# Notebook: substitutions in a minibinder for an endocytosis protein

The target is Receptor-mediated endocytosis protein 6 from Paenibacillus, possibly one domain of it.

Target sequence: MMESPPDFFQIQTKSPLVVRDLDILLELQQRCELLVSMTIETDREDVKPLFAPLALGINQRLKALRNVHAAGINTQASISPLLPLTPDFPKRLQRIVDRIYIDSLNIGDGLKGKRSVQLGMPLLFQRNGFSKWYQPDIHLKTNNYFNKYFDEKIIFLSSSREYPLKGKICIIN

Starting minibinder, the first template: DEDDPYVTYTFIPNGKNQAILTPEYSDKEFTEEEEEEFSKSFRDAILYVVFKNDKSKKITVKIKKSGKGFVVAILIQ

Computed backbone of the complex, before any changes:
């Protein structure tokens, strides 16, 4: 039987346990373009337990992403959904990611407005003093934090733009 | 047992000749002794099932501890 790998293969994960797969990821990279994308919603240890209690540790996920990057595999930080974060978060991602994806919670934009309200997100943000972070344009304001440390060509926003699965992966050094 | 450690890999076609793999890990972890056998099962699933199938199909691979070994369940949609 003949192998039929894809041209581009993205590993989308929320878990630092992806490092257990590193040997096979290196083998896959010889057969196709590979991107390991780690979901890291925030860098704030006070935010994670409030909004993403089931997500694994922030430092564990960052360490895993660093290990994948150091092994020579292209990496992405997927900030999805966007939660309150610090202006220093992009600095912590330098030299461990090749690409950044930011996906905001959409409020009242038609088809997706029900999801946010259904989960009680407006009240959760308000109750914890994060009302500023529950806005339709928050991804644009957050992009300003990242532009200080990264070329805008490797920052992808979810809004009305198509998110390229395969695309130019530019090394920022 | 319902609490046995597992990983579920979902291979999702995404347009022309591109794919996304989403692993989902159980709360319980494999022991160090179990990790080597798990890695073989994951490698085999990717190379012999996912890479040898039609890229238009969704493939779900669940690798779960069962007794002293592992059970591999594969669903192709």
């Amino acid at each position: 039987m003949m192998e039929s790998p894809p041209d581009f293969f993205q590993i989308q994960t929320k878990s630092p346990l992806v490092v257990r797969d590193l040997d096979i990821l290196l083998e896959l990279q010889q057969r196709c373009e590979l991107l390991v994308s780690m979901t890291i919603e925030t860098d704030r240890e006070d935010v994670k337990p409030l909004f993403a209690p089931l997500a694994l540790g922030i430092n564990q996920r960052l360490k895993a992403l660093r290990n994948v990057h150091a092994a020579g595999i292209n990496t992405q930080a997927s900030i999805s959904p966007l939660l309150p974060l610090t202006p220093d978060f992009p600095k912590r991602l330098q030299r461990i990611v090749d690409r950044i994806y930011i996906d905001s919670l959409n409020i009242g934009d038609g088809l997706k407005g029900k999801r946010s309200v259904q989960l009680g997100m407006p009240l959760l943000f308000q109750r914890n003093g994060f009302s500023k972070w529950y806005q339709p344009d928050i991804h644009l304001k957050t992009n300003n934090y990242f532009n200080k440390y990264f070329d805008e060509k490797i920052i992808f926003l979810s809004s009305s733009r198509e998110y390229p699965l395969k695309g130019k992966i530019c090394i920022i050094n | 047992d319902e609490d046995d450690p597992y990983v579920t890999y979902t291979f999702i076609p995404n347009g022309k000749n591109q794919a996304i793999l989403t692993p989902e890990y159980s709360d319980k972890e494999f022991t160090e002794e179990e990790e080597e056998e798990f890695s073989k099962s994951f490698r085999d699933a990717i190379l012999y099932v996912v890479f040898k199938n039609d890229k238009s199909k969704k493939i779900t691979v669940k690798i779960k501890k069962s007794g002293k070994g592992f059970v591999v369940a594969i669903l192709i949609q």

Every structure and every binding verdict below is computed; none has been measured.

## Helix 1 and the first two strands

The first mutant carries Arg43→Lys in helix 1 and Lys68→Asp in a loop. Arg43 packs against the target's Ile24 and Glu27 and forms a salt bridge with Glu27; Lys68 has no steady target contact. The pair is predicted to diminish binding strongly, and the template stays. No bound pose is predicted with confidence, so new contacts cannot be read. Lysine keeps the positive charge at 43, so charge alone does not explain the loss.

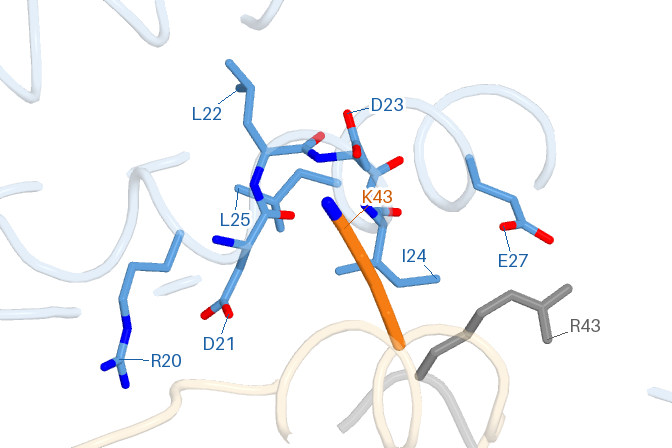
Close-up of Arg43→Lys laid onto the template's pose, with the old side chain gray, the new one orange, and target residues including Arg20, Ile24 and Glu27 blue. These views use one predicted model apiece and draw its polar contacts as dashes; the description keeps to bonds found in a majority of the models.

The next mutant combines Gln18→Phe in strand 2 with Arg43→Lys. Gln18 packs on the target's Phe8, Leu165 and Lys166, and its side chain hydrogen-bonds to the backbone of Lys166. Arg43 again pairs with the target's Glu27. In silico, the mutant underperforms the template by a large margin and is dropped. The predicted pose is too uncertain to show what Phe18 or Lys43 touches, or which substitution costs more.

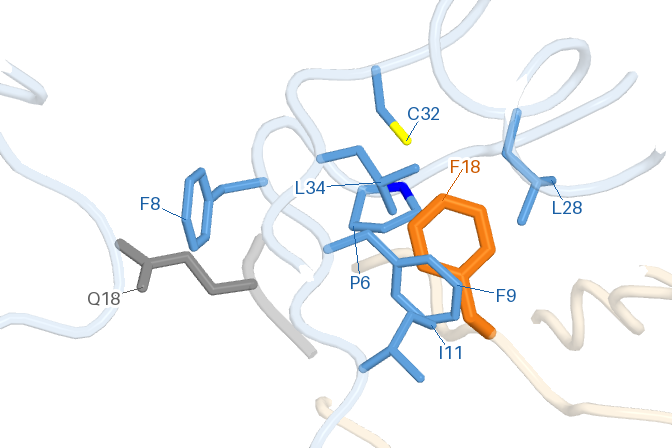
Close-up of Gln18→Phe laid onto the template's pose, with the target's Phe8, Phe9 and Leu28 among the residues drawn.

Now Leu21→Ile in strand 2 is joined by Phe38→Lys and Leu47→Ile in helix 1. Leu21 packs on the target's Phe9 and Ile11, while its backbone hydrogen-bonds with Gln10 and Gln12. Phe38 only grazes Asp21, and Leu47 packs on Arg31. The calculation strongly disfavors the trio, so the template stands. Its binding pose is unclear. Both isoleucines remain greasy, so lost hydrophobicity at 21 or 47 is an unlikely explanation.

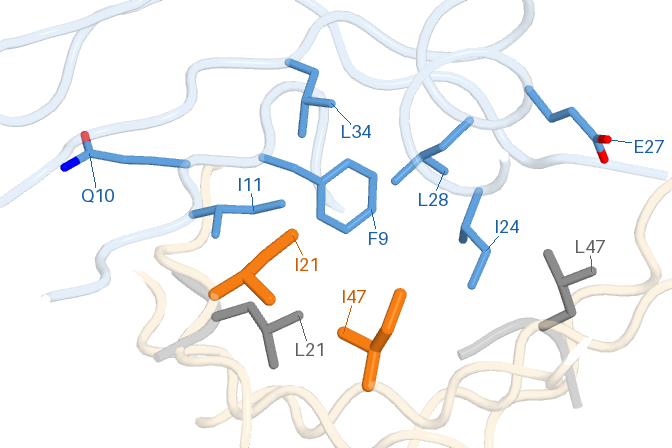
Close-up of Leu21→Ile and Leu47→Ile, with the target's Phe9, Ile11, Leu28 and others drawn.

Strand 1 takes two substitutions, Phe11→Gly and Asn14→Tyr, alongside Arg43→Lys in helix 1. Phe11 packs on the target's Phe9, Asn14 on Leu165, and Arg43 on Ile24 and Glu27. Predicted affinity decreases plainly, and the template is kept. No dependable pose emerges. Glycine has no side chain to replace the aromatic contact with Phe9, which may contribute, but the three changes are not separated.

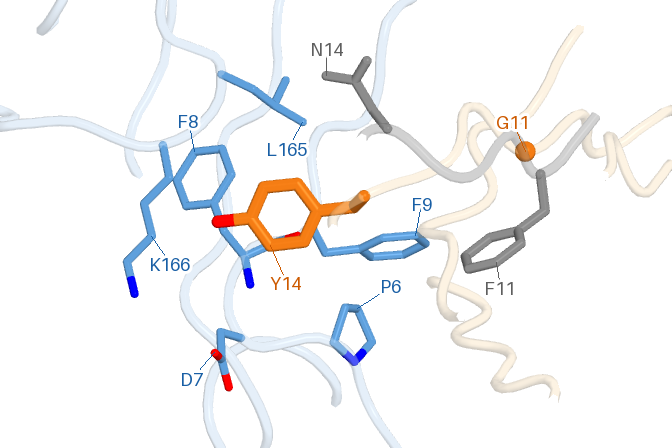
Close-up of Asn14→Tyr and Phe11→Gly laid onto the template's pose, with the target's Phe9, Leu165 and neighbors drawn.

Another mutant has Tyr9→Val in strand 1, Leu21→Ala in strand 2 and Phe38→Leu in helix 1. Tyr9 and Phe38 sit at the edge of reach of the target's Asp21; Leu21 covers Phe9 and Ile11. Binding is predicted to fall sharply, leaving the template in place. The model gives no reliable new contacts. Alanine offers less greasy surface than leucine, a possible part of the loss.

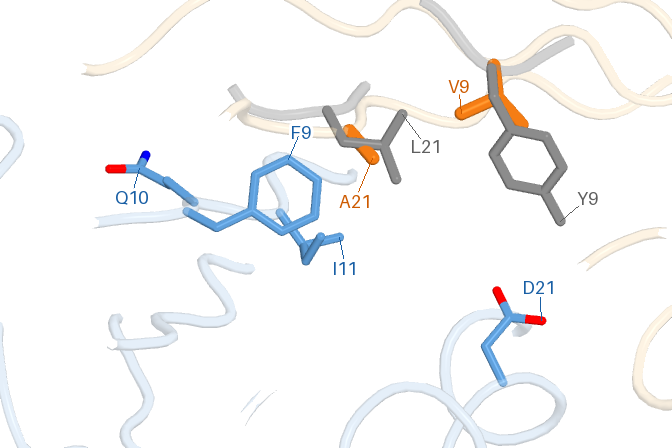
Close-up of Leu21→Ala and Tyr9→Val laid onto the template's pose, with the target's Phe9, Gln10, Ile11 and Asp21 drawn.

Both substitutions in the following mutant lie in helix 1: Leu47→Arg and Val49→Tyr. Leu47 packs on the target's Arg31, whereas Val49 has no steady contact. The mutant is strongly disfavored by the calculation and is not carried forward. Its pose is unresolved, but placing a positive Arg47 near the target's positive Arg31 would be expected to cause repulsion.

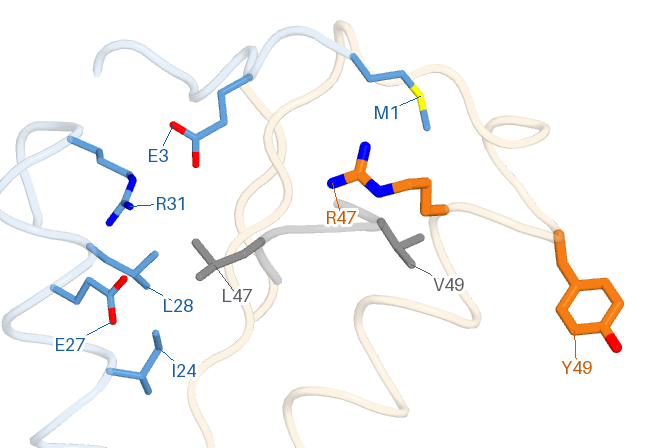
Close-up of Val49→Tyr and Leu47→Arg laid onto the template's pose, with the target's Leu28, Arg31 and others drawn.

Here Pro23→Leu in strand 2 accompanies Glu29→Ile in a loop and Phe42→Val in helix 1. Pro23 packs on the target's Ile11 and Thr13, Glu29 brushes Leu17, and Phe42 packs on Ile24. The trio underperforms far below the template in silico, and the template remains. With no trustworthy pose, the cause stays open; valine's smaller surface at 42 is one candidate.

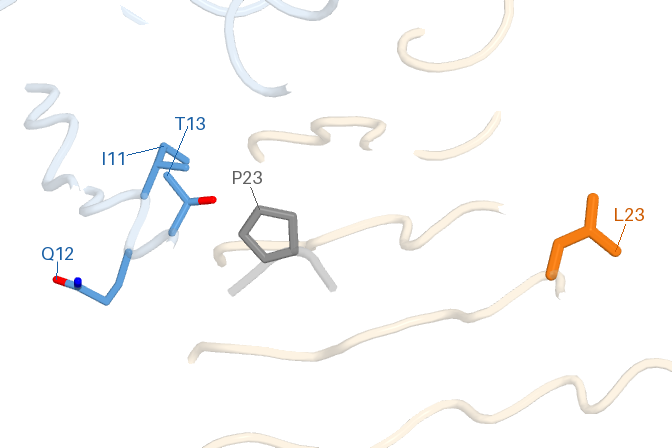
Close-up of Pro23→Leu laid onto the template's pose, with the target's Ile11, Gln12 and Thr13 drawn.

## Strand 2 and the outlying loops

Gln18→Phe returns, this time with Asp54→Ile in a loop and Val72→Pro in strand 4. Gln18 has the contacts described earlier; neither Asp54 nor Val72 touches the target steadily. This mutant is predicted to boost binding greatly and becomes the template. Phe18 now packs on the target's Phe8, Gln10 and Cys170, Ile54 just reaches Pro6, and Pro72 remains without steady contact. The pose shifts: Phe30 gains packing on Leu17, while Tyr25 loses its hydrogen bond to Asp21. Aromatic contact between Phe18 and Phe8 probably helps, though the gain belongs to the combination.

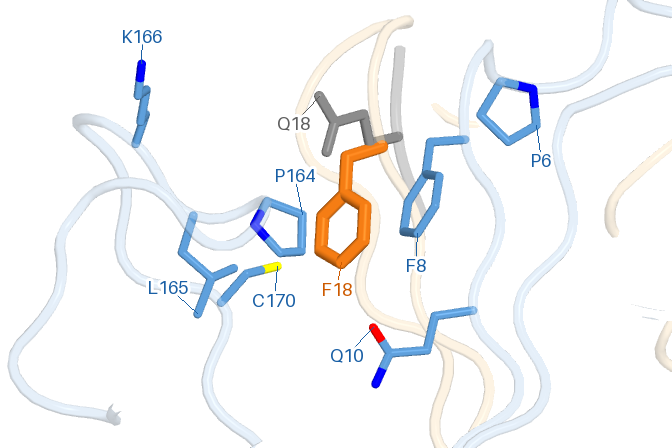
Close-up of Gln18→Phe, with the target's Phe8, Gln10, Cys170 and neighbors drawn.

On this new template, Ile12→Ala in strand 1 joins Pro23→Met and Glu24→Gln in strand 2. Ile12 grazes the target's Ile172, Pro23 packs on Thr13, and Glu24 has no steady contact. Predicted affinity drops greatly, so the template is retained. Met23 still packs on Thr13 and adds backbone hydrogen bonds with Gln12 and Lys14; Gln24 only skims Lys14, and Ala12 loses touch. Elsewhere, Glu32 loses its salt bridge with the target's Arg20, which may outweigh the gains.

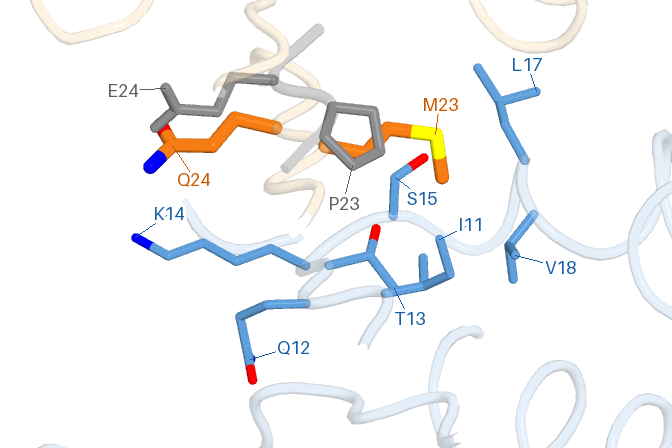
Close-up of Pro23→Met and Glu24→Gln, with the target's Gln12, Thr13, Lys14 and others drawn.

Two substitutions follow at the periphery: Pro13→Lys in strand 1 and Asn53→Gly in a loop. Pro13 has no steady target contact, and Asn53 lies at the fringe of Glu3. The pair outperforms the template in silico by a clear margin and replaces it. Lys13 now comes near the target's Glu3, with Gly53 still at its fringe. Opposite charges at Lys13 and Glu3 may help, but so slight a contact explains little with certainty.

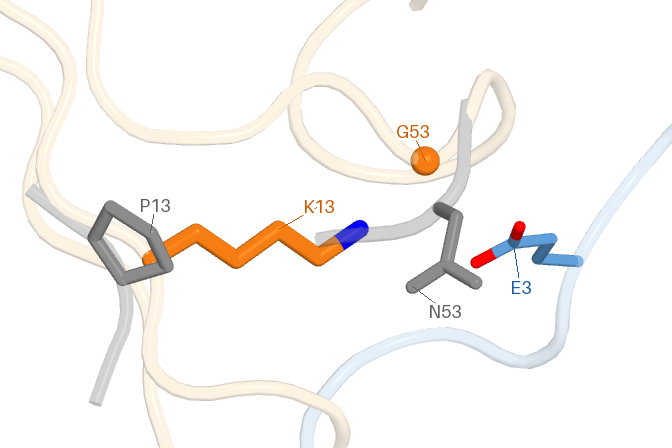
Close-up of Asn53→Gly and Pro13→Lys, with the target's Glu3 drawn.

## Helix 1, strand 2 and the loops between

Arg43→Lys comes back with Lys55→Asp in a loop and Leu75→Ile in strand 4. In the current template Arg43 packs on the target's Ile24, while Lys55 and Leu75 make no steady contact. The calculation disfavors this mutant heavily, and the template stands. The predicted pose is not dependable, and the old contacts do not explain so large a loss.

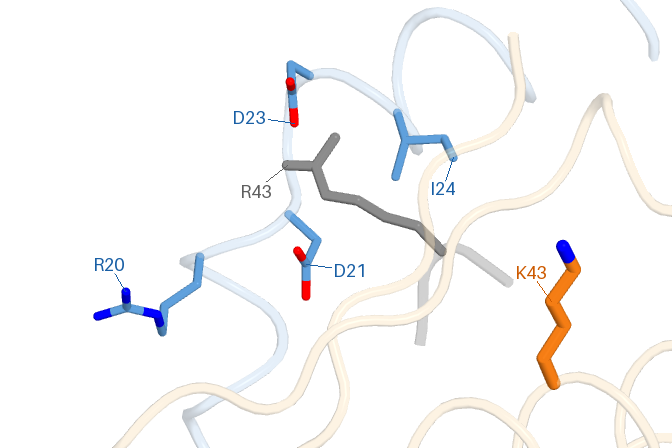
Close-up of Arg43→Lys laid onto the template's pose, with the target's Arg20, Asp21, Asp23 and Ile24 drawn.

The next trio is Phe18→Leu and Ala19→Val in strand 2, plus Arg43→Lys in helix 1. Phe18 packs on the target's Phe8. Ala19 packs on Pro6 and Phe9, and its backbone hydrogen-bonds with Phe8 and Gln10. Arg43 packs on Ile24. Binding is predicted to weaken greatly; the template is unchanged. All three positions keep those contacts, and Lys43 even gains a salt bridge with the target's Glu27. The loss of the Glu32 salt bridge with Arg20 may matter more.

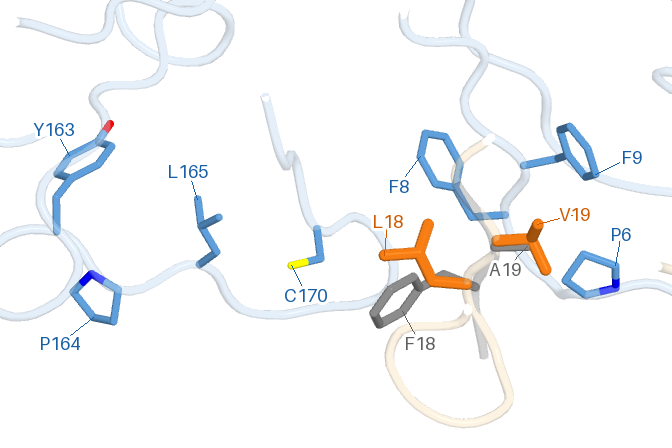
Close-up of Ala19→Val and Phe18→Leu, with the target's Pro6, Phe8, Phe9 and others drawn.

Strand 1 receives Ile12→Thr and strand 2 receives Pro23→Val. Ile12 has no steady target contact in this template; Pro23 packs on Thr13. Far from improving, the mutant shows a large decrease in predicted affinity and is set aside. Thr12 still lacks steady contact. Val23 gains a backbone hydrogen bond with the target's Gln12 but no longer packs on Thr13. These local changes do not clearly account for the size of the drop.

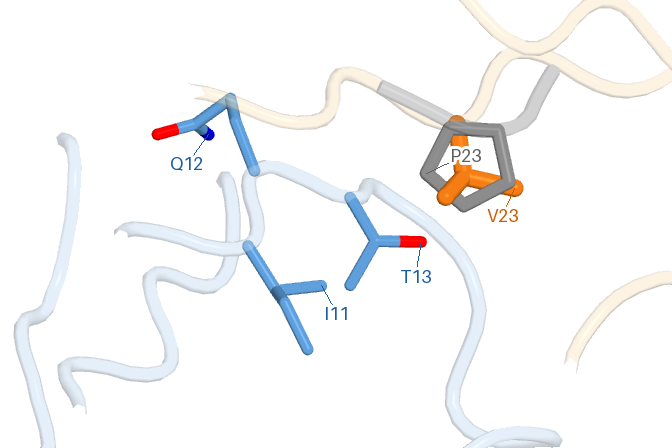
Close-up of Pro23→Val, with the target's Ile11, Gln12 and Thr13 drawn.

Lys16→Glu in a loop is paired with Phe18→Leu in strand 2. Lys16 packs on the target's Ser4, its side chain hydrogen-bonds to the backbone of Pro5, and it forms both a salt bridge and a backbone hydrogen bond with Asp7. Phe18 packs on Phe8. The mutant falls far short of the template in silico, which stays. Glu16 keeps only the backbone hydrogen bond; Leu18 still packs on Phe8. Negative Glu16 facing the target's negative Asp7 is a likely contributor.

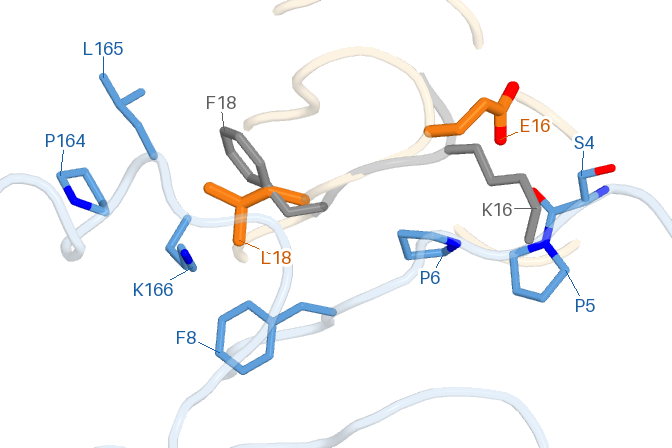
Close-up of Phe18→Leu and Lys16→Glu, with the target's Ser4, Pro5, Phe8 and others drawn.

Asn17→Gln in strand 2 is combined with Phe30→Arg in a loop and Glu32→Lys in helix 1. Asn17's backbone hydrogen-bonds with the target's Phe8, Phe30 packs on Leu17, and Glu32 forms a salt bridge with Arg20. Predicted binding is diminished severely, so the template is kept. The binder adopts a different pose in which none of the three new residues holds steady target contact. Lysine at 32 would oppose Arg20 with like charge, a plausible part of the failure.

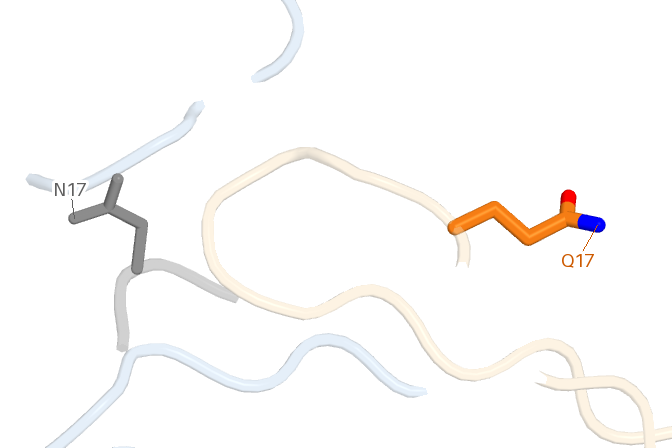
Close-up of Asn17→Gln with the old binder laid onto the new pose; no target residue is close enough to be drawn.

The best design overall is therefore the template carrying Pro13→Lys, Gln18→Phe, Asn53→Gly, Asp54→Ile and Val72→Pro. It is predicted to bind far better than the starting design.

Best design: DEDDPYVTYTFIKNGKNFAILTPEYSDKEFTEEEEEEFSKSFRDAILYVVFKGIKSKKITVKIKKSGKGFVPAILIQ

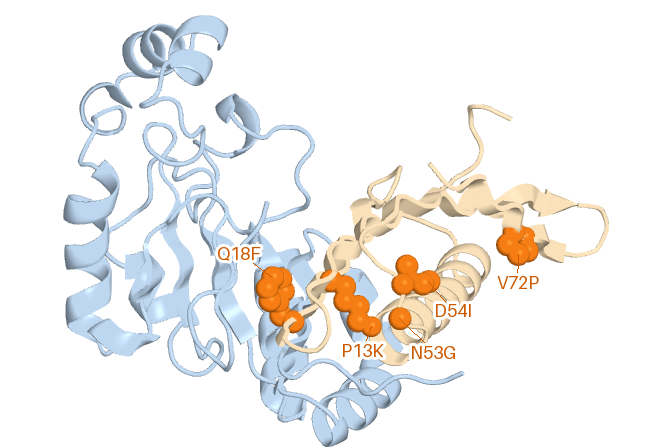
The whole final complex, with the target pale blue, the binder pale orange, and side chains that differ from the start shown as orange spheres.

## What this target wants from a binder

The predictions favor a strand 2 that pairs with the target through its backbone: Asn17, Ala19 and Leu21 hydrogen-bond with Phe8, Gln10 and Gln12. Position 18 appears to suit an aromatic side chain against the target's Phe8, but Phe18 also appears in a losing combination, so its benefit depends on context or companions. Leucine there loses twice, each time with other changes.

Helix 1 offers two kinds of chemistry. Acidic residues at 32, 35 and 36 suit the target's Arg20, while greasy residues at 42, 46, 49 and 50 cover its hydrophobic patches. Phe30 adds packing on Leu17, and a positive Lys16 suits Asp7.

The predictions favor avoiding a negative residue at 16 and positive ones at 32 or 47, where like charges would meet. They also favor keeping Pro23 and Arg43: leucine, methionine and valine all lose at 23, as does lysine at 43 every time. Those substitutions always came with others, so these lessons are leads, not isolated effects.